Antibody variants against an Acidobacteriota SHSP domain

The antibody Fv covered two stretches of strand and their neighboring loops on an SHSP domain-containing protein from Acidobacteriota, a surface where charged side chains surrounded a small hydrophobic patch.

Target sequence: MPVNRRLRPSQRLWCPAADVYRTNDGWIVKVDLAGVNAEDIEVSLSDRTLVISGVRRDASCGEGVTTYRLEITYSRFEKAIRFPCNIEDAHLARDYRDGLLILHLRRSNTEDCD

Starting Fv: VH: QVQLQESGPGLVKPSETLSLTCTVSGFSIRSNDLHWVRQAPGKGLEWLGVIRLSGKKTYNTPFTSRLTISVDTSKNQFSLKLSSVTAADTAVYYCAREWDMSLDHWGQGTLVTVSS VL: EIVLTQSPDFQSVTPKEKVTITCRASQSISDRLHWYQQKPDQSPKLLIKHASESVSGIPSRFSGSGSGTDFTLTINSLEAEDAATYYCQQSSSKLVTFGQGTKLEIK

This is the structural model for those sequences.
Amino acid sequence: MPVNRRLRPSQRLWCPAADVYRTNDGWIVKVDLAGVNAEDIEVSLSDRTLVISGVRRDASCGEGVTTYRLEITYSRFEKAIRFPCNIEDAHLARDYRDGLLILHLRRSNTEDCD
Amino acid sequence: QVQLQESGPGLVKPSETLSLTCTVSGFSIRSNDLHWVRQAPGKGLEWLGVIRLSGKKTYNTPFTSRLTISVDTSKNQFSLKLSSVTAADTAVYYCAREWDMSLDHWGQGTLVTVSS
Amino acid sequence: EIVLTQSPDFQSVTPKEKVTITCRASQSISDRLHWYQQKPDQSPKLLIKHASESVSGIPSRFSGSGSGTDFTLTINSLEAEDAATYYCQQSSSKLVTFGQGTKLEIK
């Protein structure tokens, strides 16, 4: 991958990849957050939008090394997902394992989803 | 290692405000719905209210005029204030975390006695 | 408001017996019903979620069934440590409610 000469690695914003599945009473959202500590992941719901945000920290710094190739983005991240209906009152279940965040959103009332 | 712990005064005088704090660890209060539930001695569980991760609050109907639930995200704490208490408010007060629509972790509870 | 009515209020039981506790909702709540166990001087503990889903760390002798308005908690072979009060709780409404409780004692 090309080295980004215009930006330092720590200044790049990271937008994680995500998959969204529809279920009978809501959605499942999977977000690839490899290398992120669970306590650094924030999740918010507002109106029709789910936001997953946080920071991926580089804990591998050591003395006596120089950079050769840097391709992994260690920065703040944000992923916003807009749904076809209001999700503010959705009930959340959250699992984080092997760098994969899985969110289950369940709505009590599905009337507004069109 | 999800934990919730209630704290606050065990004795409150009638007509004053009951104030409790729930300190949580092992999860972020910004990513979970958080509930208060109480239990009068020898009685059943009574739901008081919830603060949802969106910031929305819902209080049980009898308490809408007296109850305030608030959060302090920097301290990973959320709080209960119940104004104008009477002897009927004597109870064990629990904080609880919601996961997938159920209350999967509860604090140990703290007894609050309303007495002169 | 959704009222949950448990039956019985109290039951004295012998170890190794099968115990059944019911919870009836005043309106349909689909599978949005959860069961809790509360031992004396302890906090409630989640036993069953969504009417019949198992919870990690809960003995397999506990099971749940039902949908709509009628729900059942079953303890298939009662043990002495199961002496407790059991509550149902619904999450269908924004206003959460609990059943009045069912107390089980060992005879």

One stretch ran from I41 to L45 and the other from H91 to R94, with the acidic loop residues E88 and D89 and the basic R106 nearby. Target residues carry no prefix, while H: and L: mark the binder's heavy and light chains, each numbered sequentially. All structures and outcomes here were computed predictions, untested by experiment.

Step 1. H:R52→G with L:S92→E yielded a binder predicted to grip the target less firmly than the starting design. The arginine, in CDR-H2, had formed a salt bridge with D89 and hydrogen bonds to its backbone and to H91, whereas the serine had only grazed S108. The variant could not be placed reliably, so the arginine's loss was only the likelier cause. The start remained the working design.

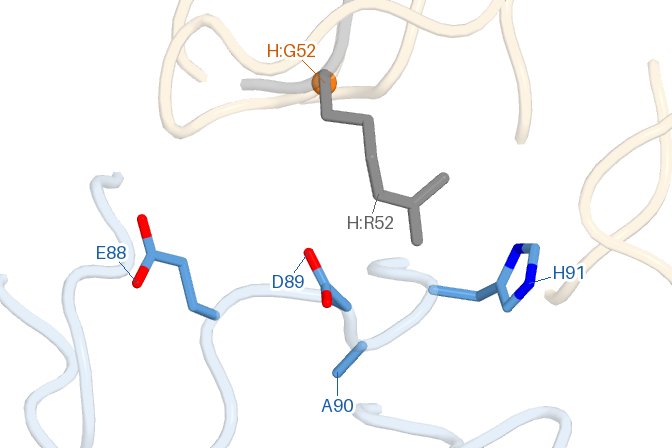
H:R52→G beside E88, D89 and H91, with the old side chain gray, the new one orange and target residues blue. The close-ups each come from a single predicted structure, whose polar contacts are dashed; some don't hold up in repeat predictions, and the text doesn't count them.

Step 2. The L:E53→Q variant was expected to bind about as well as the working design and was not kept. This CDR-L2 glutamate had merely brushed R106, and glutamine made no lasting contact, suggesting that the charge contributed little.

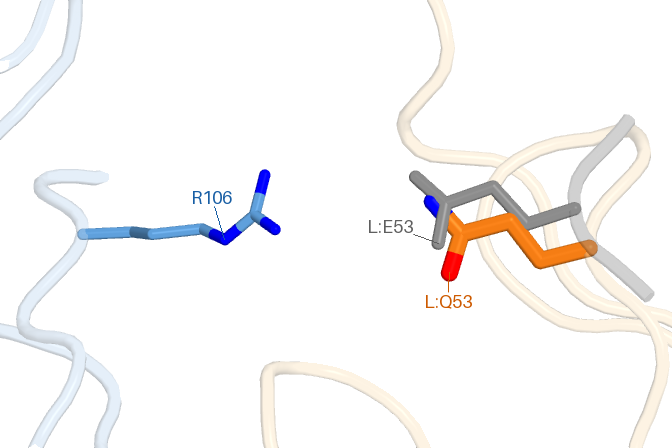
L:E53→Q near target R106.

Step 3. Modeled next was H:T58→Y, which appeared to enhance binding. Threonine had made no stable contact from this CDR-H2 position, but tyrosine lay against D89 and hydrogen-bonded to it, probably thanks to its longer reach. H:S54 also gained contacts with L45 and the E88 backbone. The substitution entered the working design.

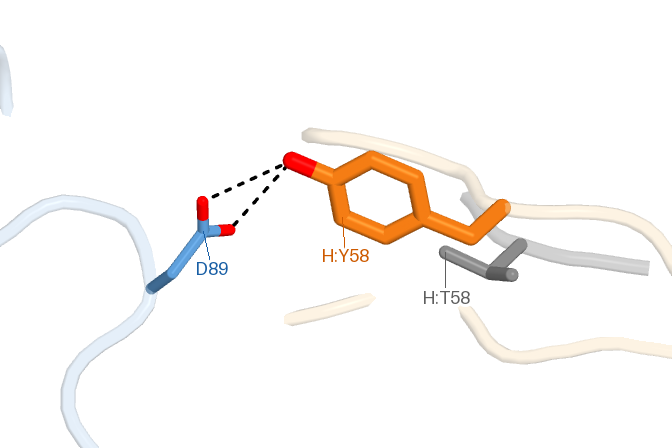
H:T58→Y near target D89.

Step 4. With H:S31→N and H:N32→Y in CDR-H1, predicted binding improved, and both were carried forward. The serine had hydrogen-bonded to R94; its replacement rested against R94 and bonded to the backbone of I41 and V43. H:Y32 also settled against R94, where the old asparagine had held nothing. Amides suit exposed backbone and aromatic rings suit arginine, so either substitution could have helped.

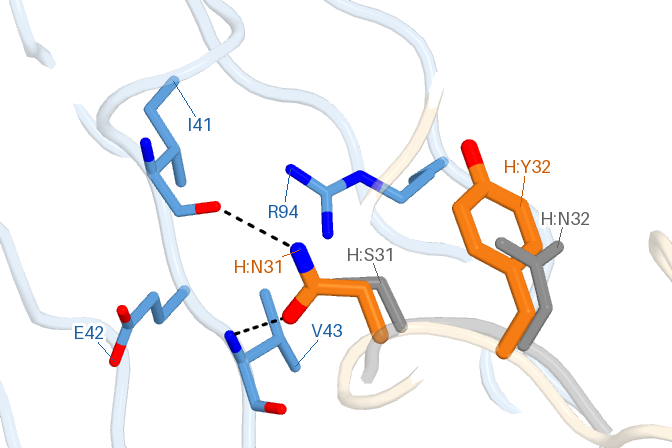
H:S31→N and H:N32→Y with target I41, V43 and R94.

Step 5. H:R52→L gave a binder with a weaker computed grip than the working design and was dropped. Leucine leaned on D89 but could not replace the arginine's hydrogen bond to H91. The salt bridges from H:K56 to E88 and from L:K94 to D89 also disappeared. This acidic edge seemed to prefer a positively charged donor to a hydrocarbon.

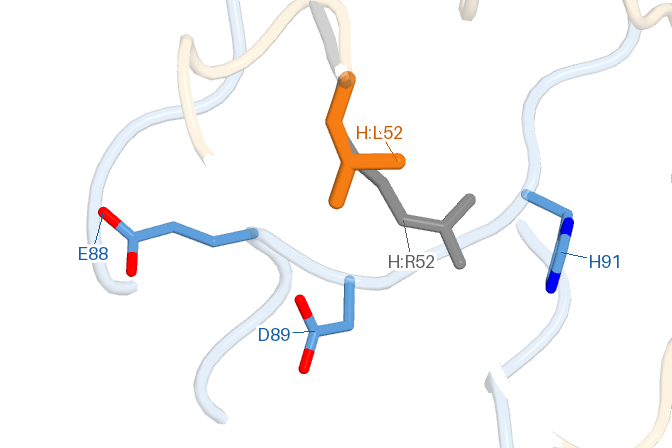
H:R52→L with target E88, D89 and H91.

Step 6. The variant carrying H:S54→G and H:D100→E was predicted to bind far less avidly than the working design. Glycine gave up the serine's hold on L45 and E88. In CDR-H3, glutamate preserved the salt bridge to R106 but lost the aspartate's backbone pairing with L92 and its contact with A93, perhaps because the extra methylene displaced the loop. H:R30 also lost its salt bridge to E42. The two effects could not be separated, and neither substitution was kept.

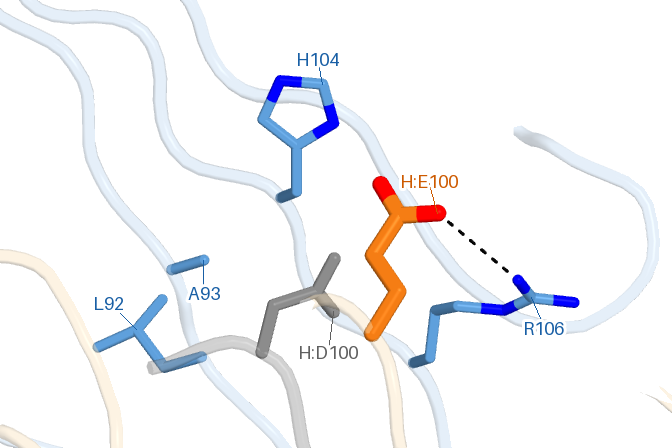
H:D100→E with target L92, A93 and R106.

Step 7. H:Y32→N and H:E98→L were modeled together and appeared to impair binding severely, so the working design stood. Asparagine abandoned the tyrosine's contact with R94, while leucine only skimmed H91, to which the CDR-H3 glutamate had hydrogen-bonded. Losing either the ring or the polar partner could have mattered.

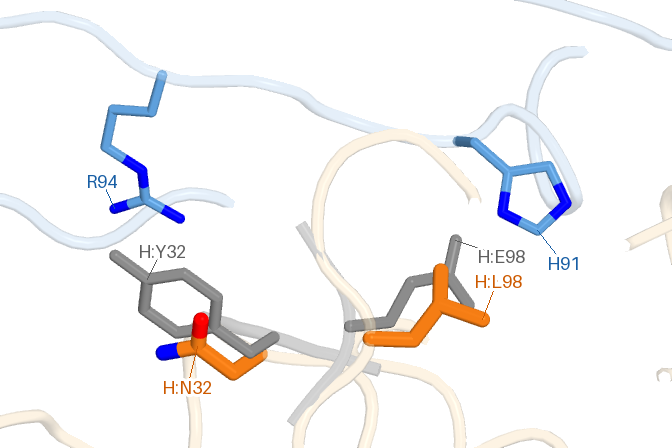
H:Y32→N and H:E98→L with target H91 and R94.

Step 8. With H:K56→R in place, computed binding was about the same, and the lysine stayed. Both side chains formed salt bridges from CDR-H2 to E88 and D89. Arginine added some packing against D89, but lysine apparently already supplied the charge that suited this loop.

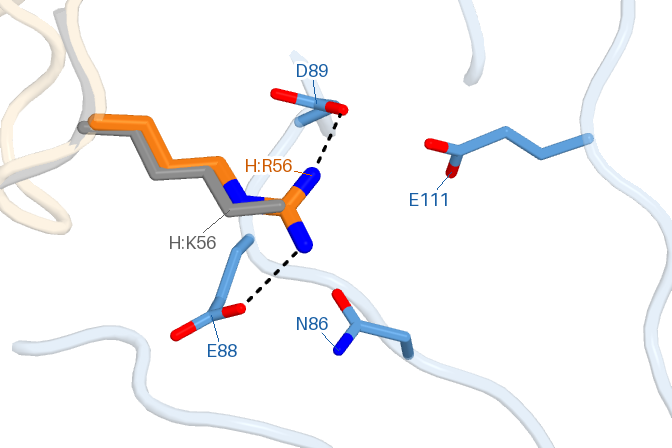
H:K56→R beside target E88 and D89.

Step 9. H:E98→D with L:E53→S produced a binder expected to hold less firmly than the working design and was set aside. Aspartate kept the charge but lost the hydrogen bond to H91, presumably for lack of reach. Serine gave up only a marginal contact with R106. Since that loss had been tolerated in step 2, the heavy-chain substitution was the stronger suspect.

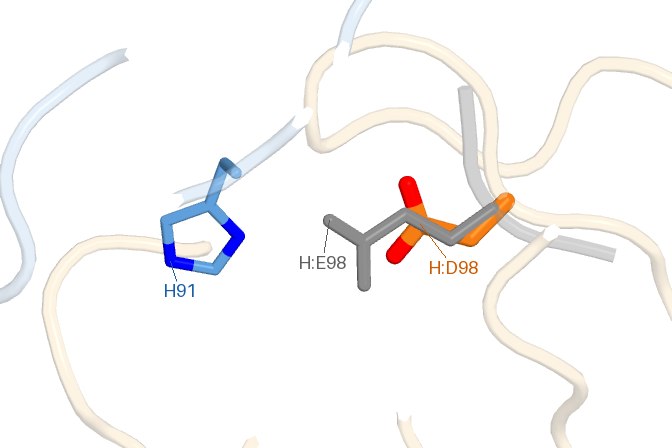
H:E98→D near target H91.

Step 10. The H:L53→F and H:S54→R variant was predicted to bind less avidly than the working design and was not adopted. Phenylalanine lay on L45 and L92, where leucine had covered V43 and L45. Arginine retained the serine's contacts and added a salt bridge to E88 and a bond to the L45 backbone. However, H:K56 lost E88 and H:Y58 no longer packed against D89, so the larger residues may have gained at their neighbors' expense.

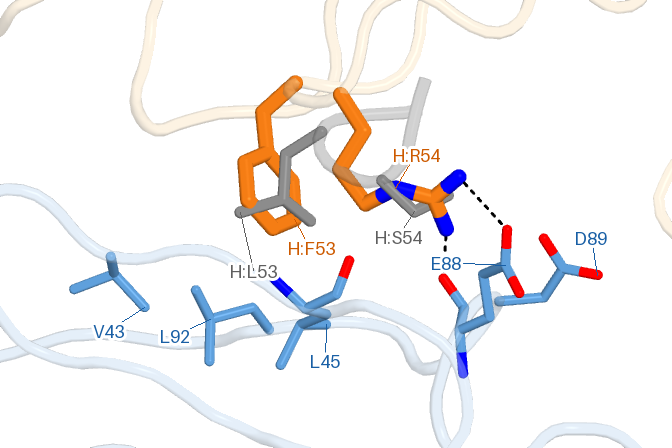
H:L53→F and H:S54→R with target V43, L45, E88 and L92.

Step 11. Modeling H:Y58→H with H:S102→T indicated stronger binding, and this became the working design. Histidine, like tyrosine, lay against D89 and hydrogen-bonded to it, while neither serine nor threonine at H:102 in CDR-H3 engaged the target steadily. Elsewhere, H:L53 gained packing with L92 and L:K94 with D89, but H:K56 lost its salt bridge to E88. The contacts did not clearly explain the gain.

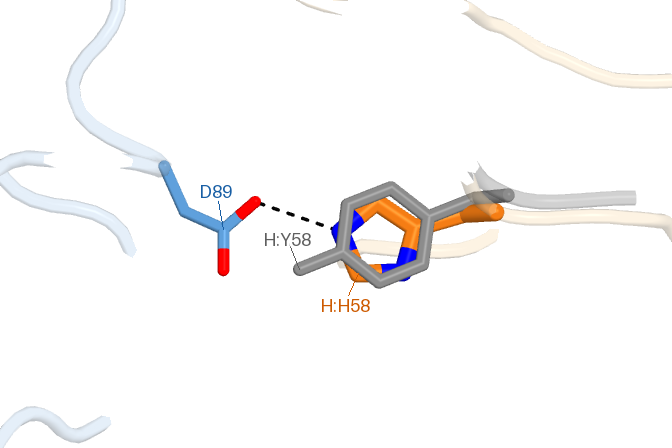
H:Y58→H near target D89.

Step 12. With L:S91→R and L:S93→V in CDR-L3, predicted binding fell far below that of the working design, and both were discarded. The serines had only grazed H91 and N109, respectively; arginine now pressed against H91 and valine against D89. Meanwhile, H:L53 lost S44, L45 and L92, suggesting that the added bulk shifted the heavy chain off the hydrophobic patch.

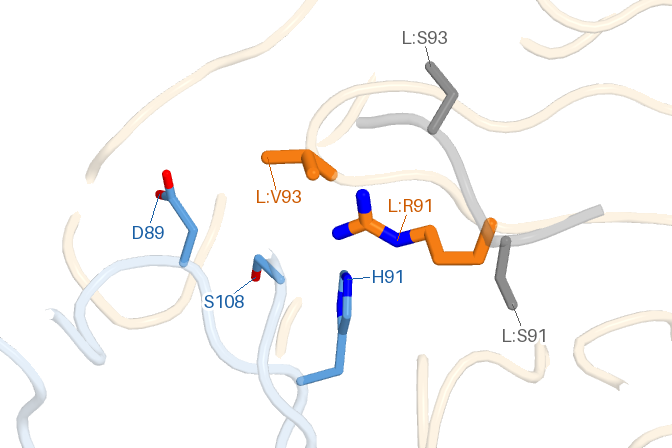
L:S91→R and L:S93→V with target D89, H91 and S108, the old binder superposed on the new pose.

Step 13. H:R52→E with H:E98→L yielded a far weaker predicted grip, leaving the working design unchanged. The pair removed the side chains that had formed a salt bridge with D89 and a hydrogen bond with H91. No dependable pose emerged, so repulsion between the new glutamate and the acidic loop was plausible but unconfirmed.

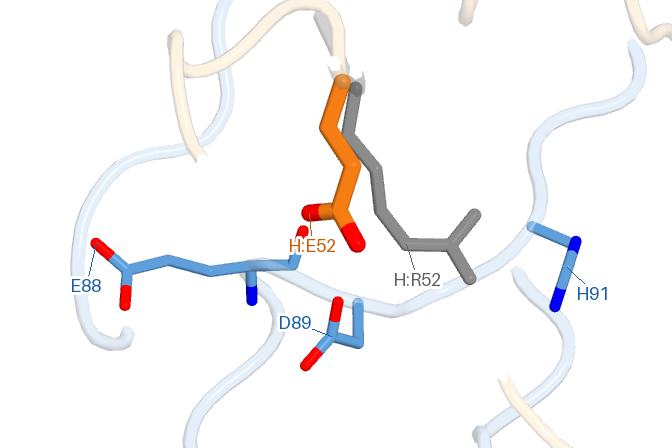
H:R52→E with target E88, D89 and H91, the variant superposed on the earlier design's pose.

Step 14. The H:Y32→Q variant was expected to bind less avidly than the working design, so tyrosine was retained. Glutamine scarcely reached R94, and H:W99 lost its hydrogen bond to that residue's backbone. Made alone, this substitution supported the idea that a broad ring against R94 steadied this part of the interface.

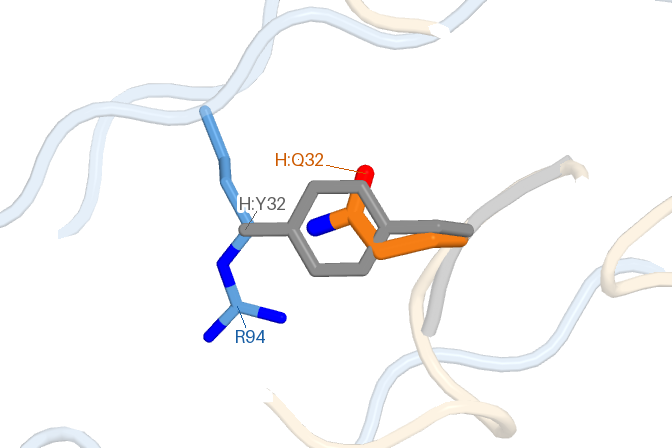
H:Y32→Q near target R94.

Step 15. H:N31→L and H:W99→Y, modeled as a pair, appeared to leave binding essentially unaffected and were not carried forward. Tyrosine reproduced the tryptophan's packing against A93 and its bond to the R94 backbone. Leucine lost the asparagine's hydrogen bonds to I41, V43 and R94. Those bonds may have mattered little, or their loss may have been offset, for instance by a new one from L:H50 to R106.

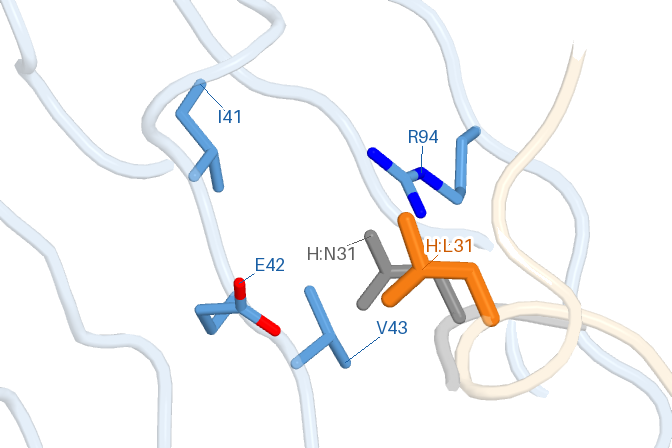
H:N31→L with target I41, E42, V43 and R94.

Step 16. With H:Y32→E and H:D100→L in place, computed binding was much poorer than the working design's, and neither was kept. The substitutions removed the ring that had rested on R94 and the carboxylate that had paired with R106. Both losses could have contributed, but the pose was too uncertain to reveal new contacts.

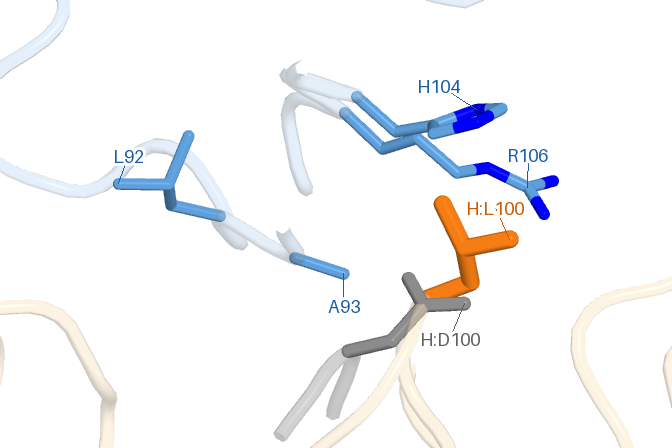
H:D100→L with target L92, A93 and R106.

The best design overall came from step 11 and was predicted to bind far better than the start, with a confidently modeled interface. Its net substitutions were H:S31→N, H:N32→Y, H:T58→H and H:S102→T.

Final Fv: VH: QVQLQESGPGLVKPSETLSLTCTVSGFSIRNYDLHWVRQAPGKGLEWLGVIRLSGKKHYNTPFTSRLTISVDTSKNQFSLKLSSVTAADTAVYYCAREWDMTLDHWGQGTLVTVSS VL: EIVLTQSPDFQSVTPKEKVTITCRASQSISDRLHWYQQKPDQSPKLLIKHASESVSGIPSRFSGSGSGTDFTLTINSLEAEDAATYYCQQSSSKLVTFGQGTKLEIK

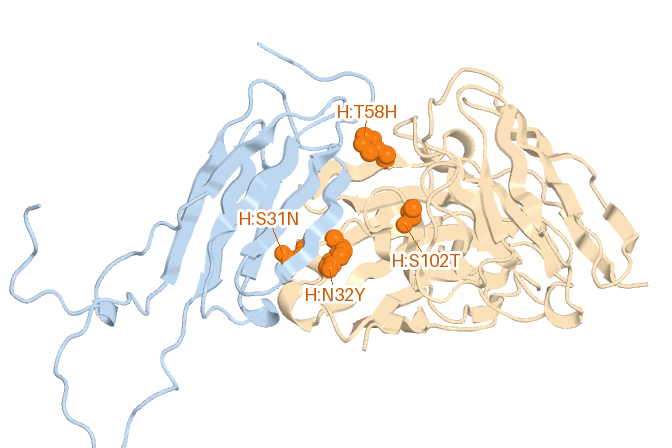
The whole final complex, with the target pale blue, the binder pale orange and side chains that differ from the start as orange spheres.

The predictions favored a binder that met the E88–D89 loop with positive charge and hydrogen-bond donors: arginine at H:52, lysine or arginine at H:56, and histidine or tyrosine at H:58, supported by L:K94. Along the adjoining strand they favored tyrosine at H:32 against R94 and, judging from paired substitutions, glutamate at H:98 to reach H91 and aspartate at H:100 to engage both the L92 backbone and R106. H:L53 and H:S54 covered the patch around L45, while H:31 seemed more permissive and either tryptophan or tyrosine served at H:99.

They argued against removing the positive charge at H:52 or the ring at H:32 and, less directly, against changing the length or charge of the CDR-H3 acids. Extra bulk at H:53 and H:54 together, or at L:91 and L:93 together, was also disfavored, since the new contacts came with the loss of existing ones.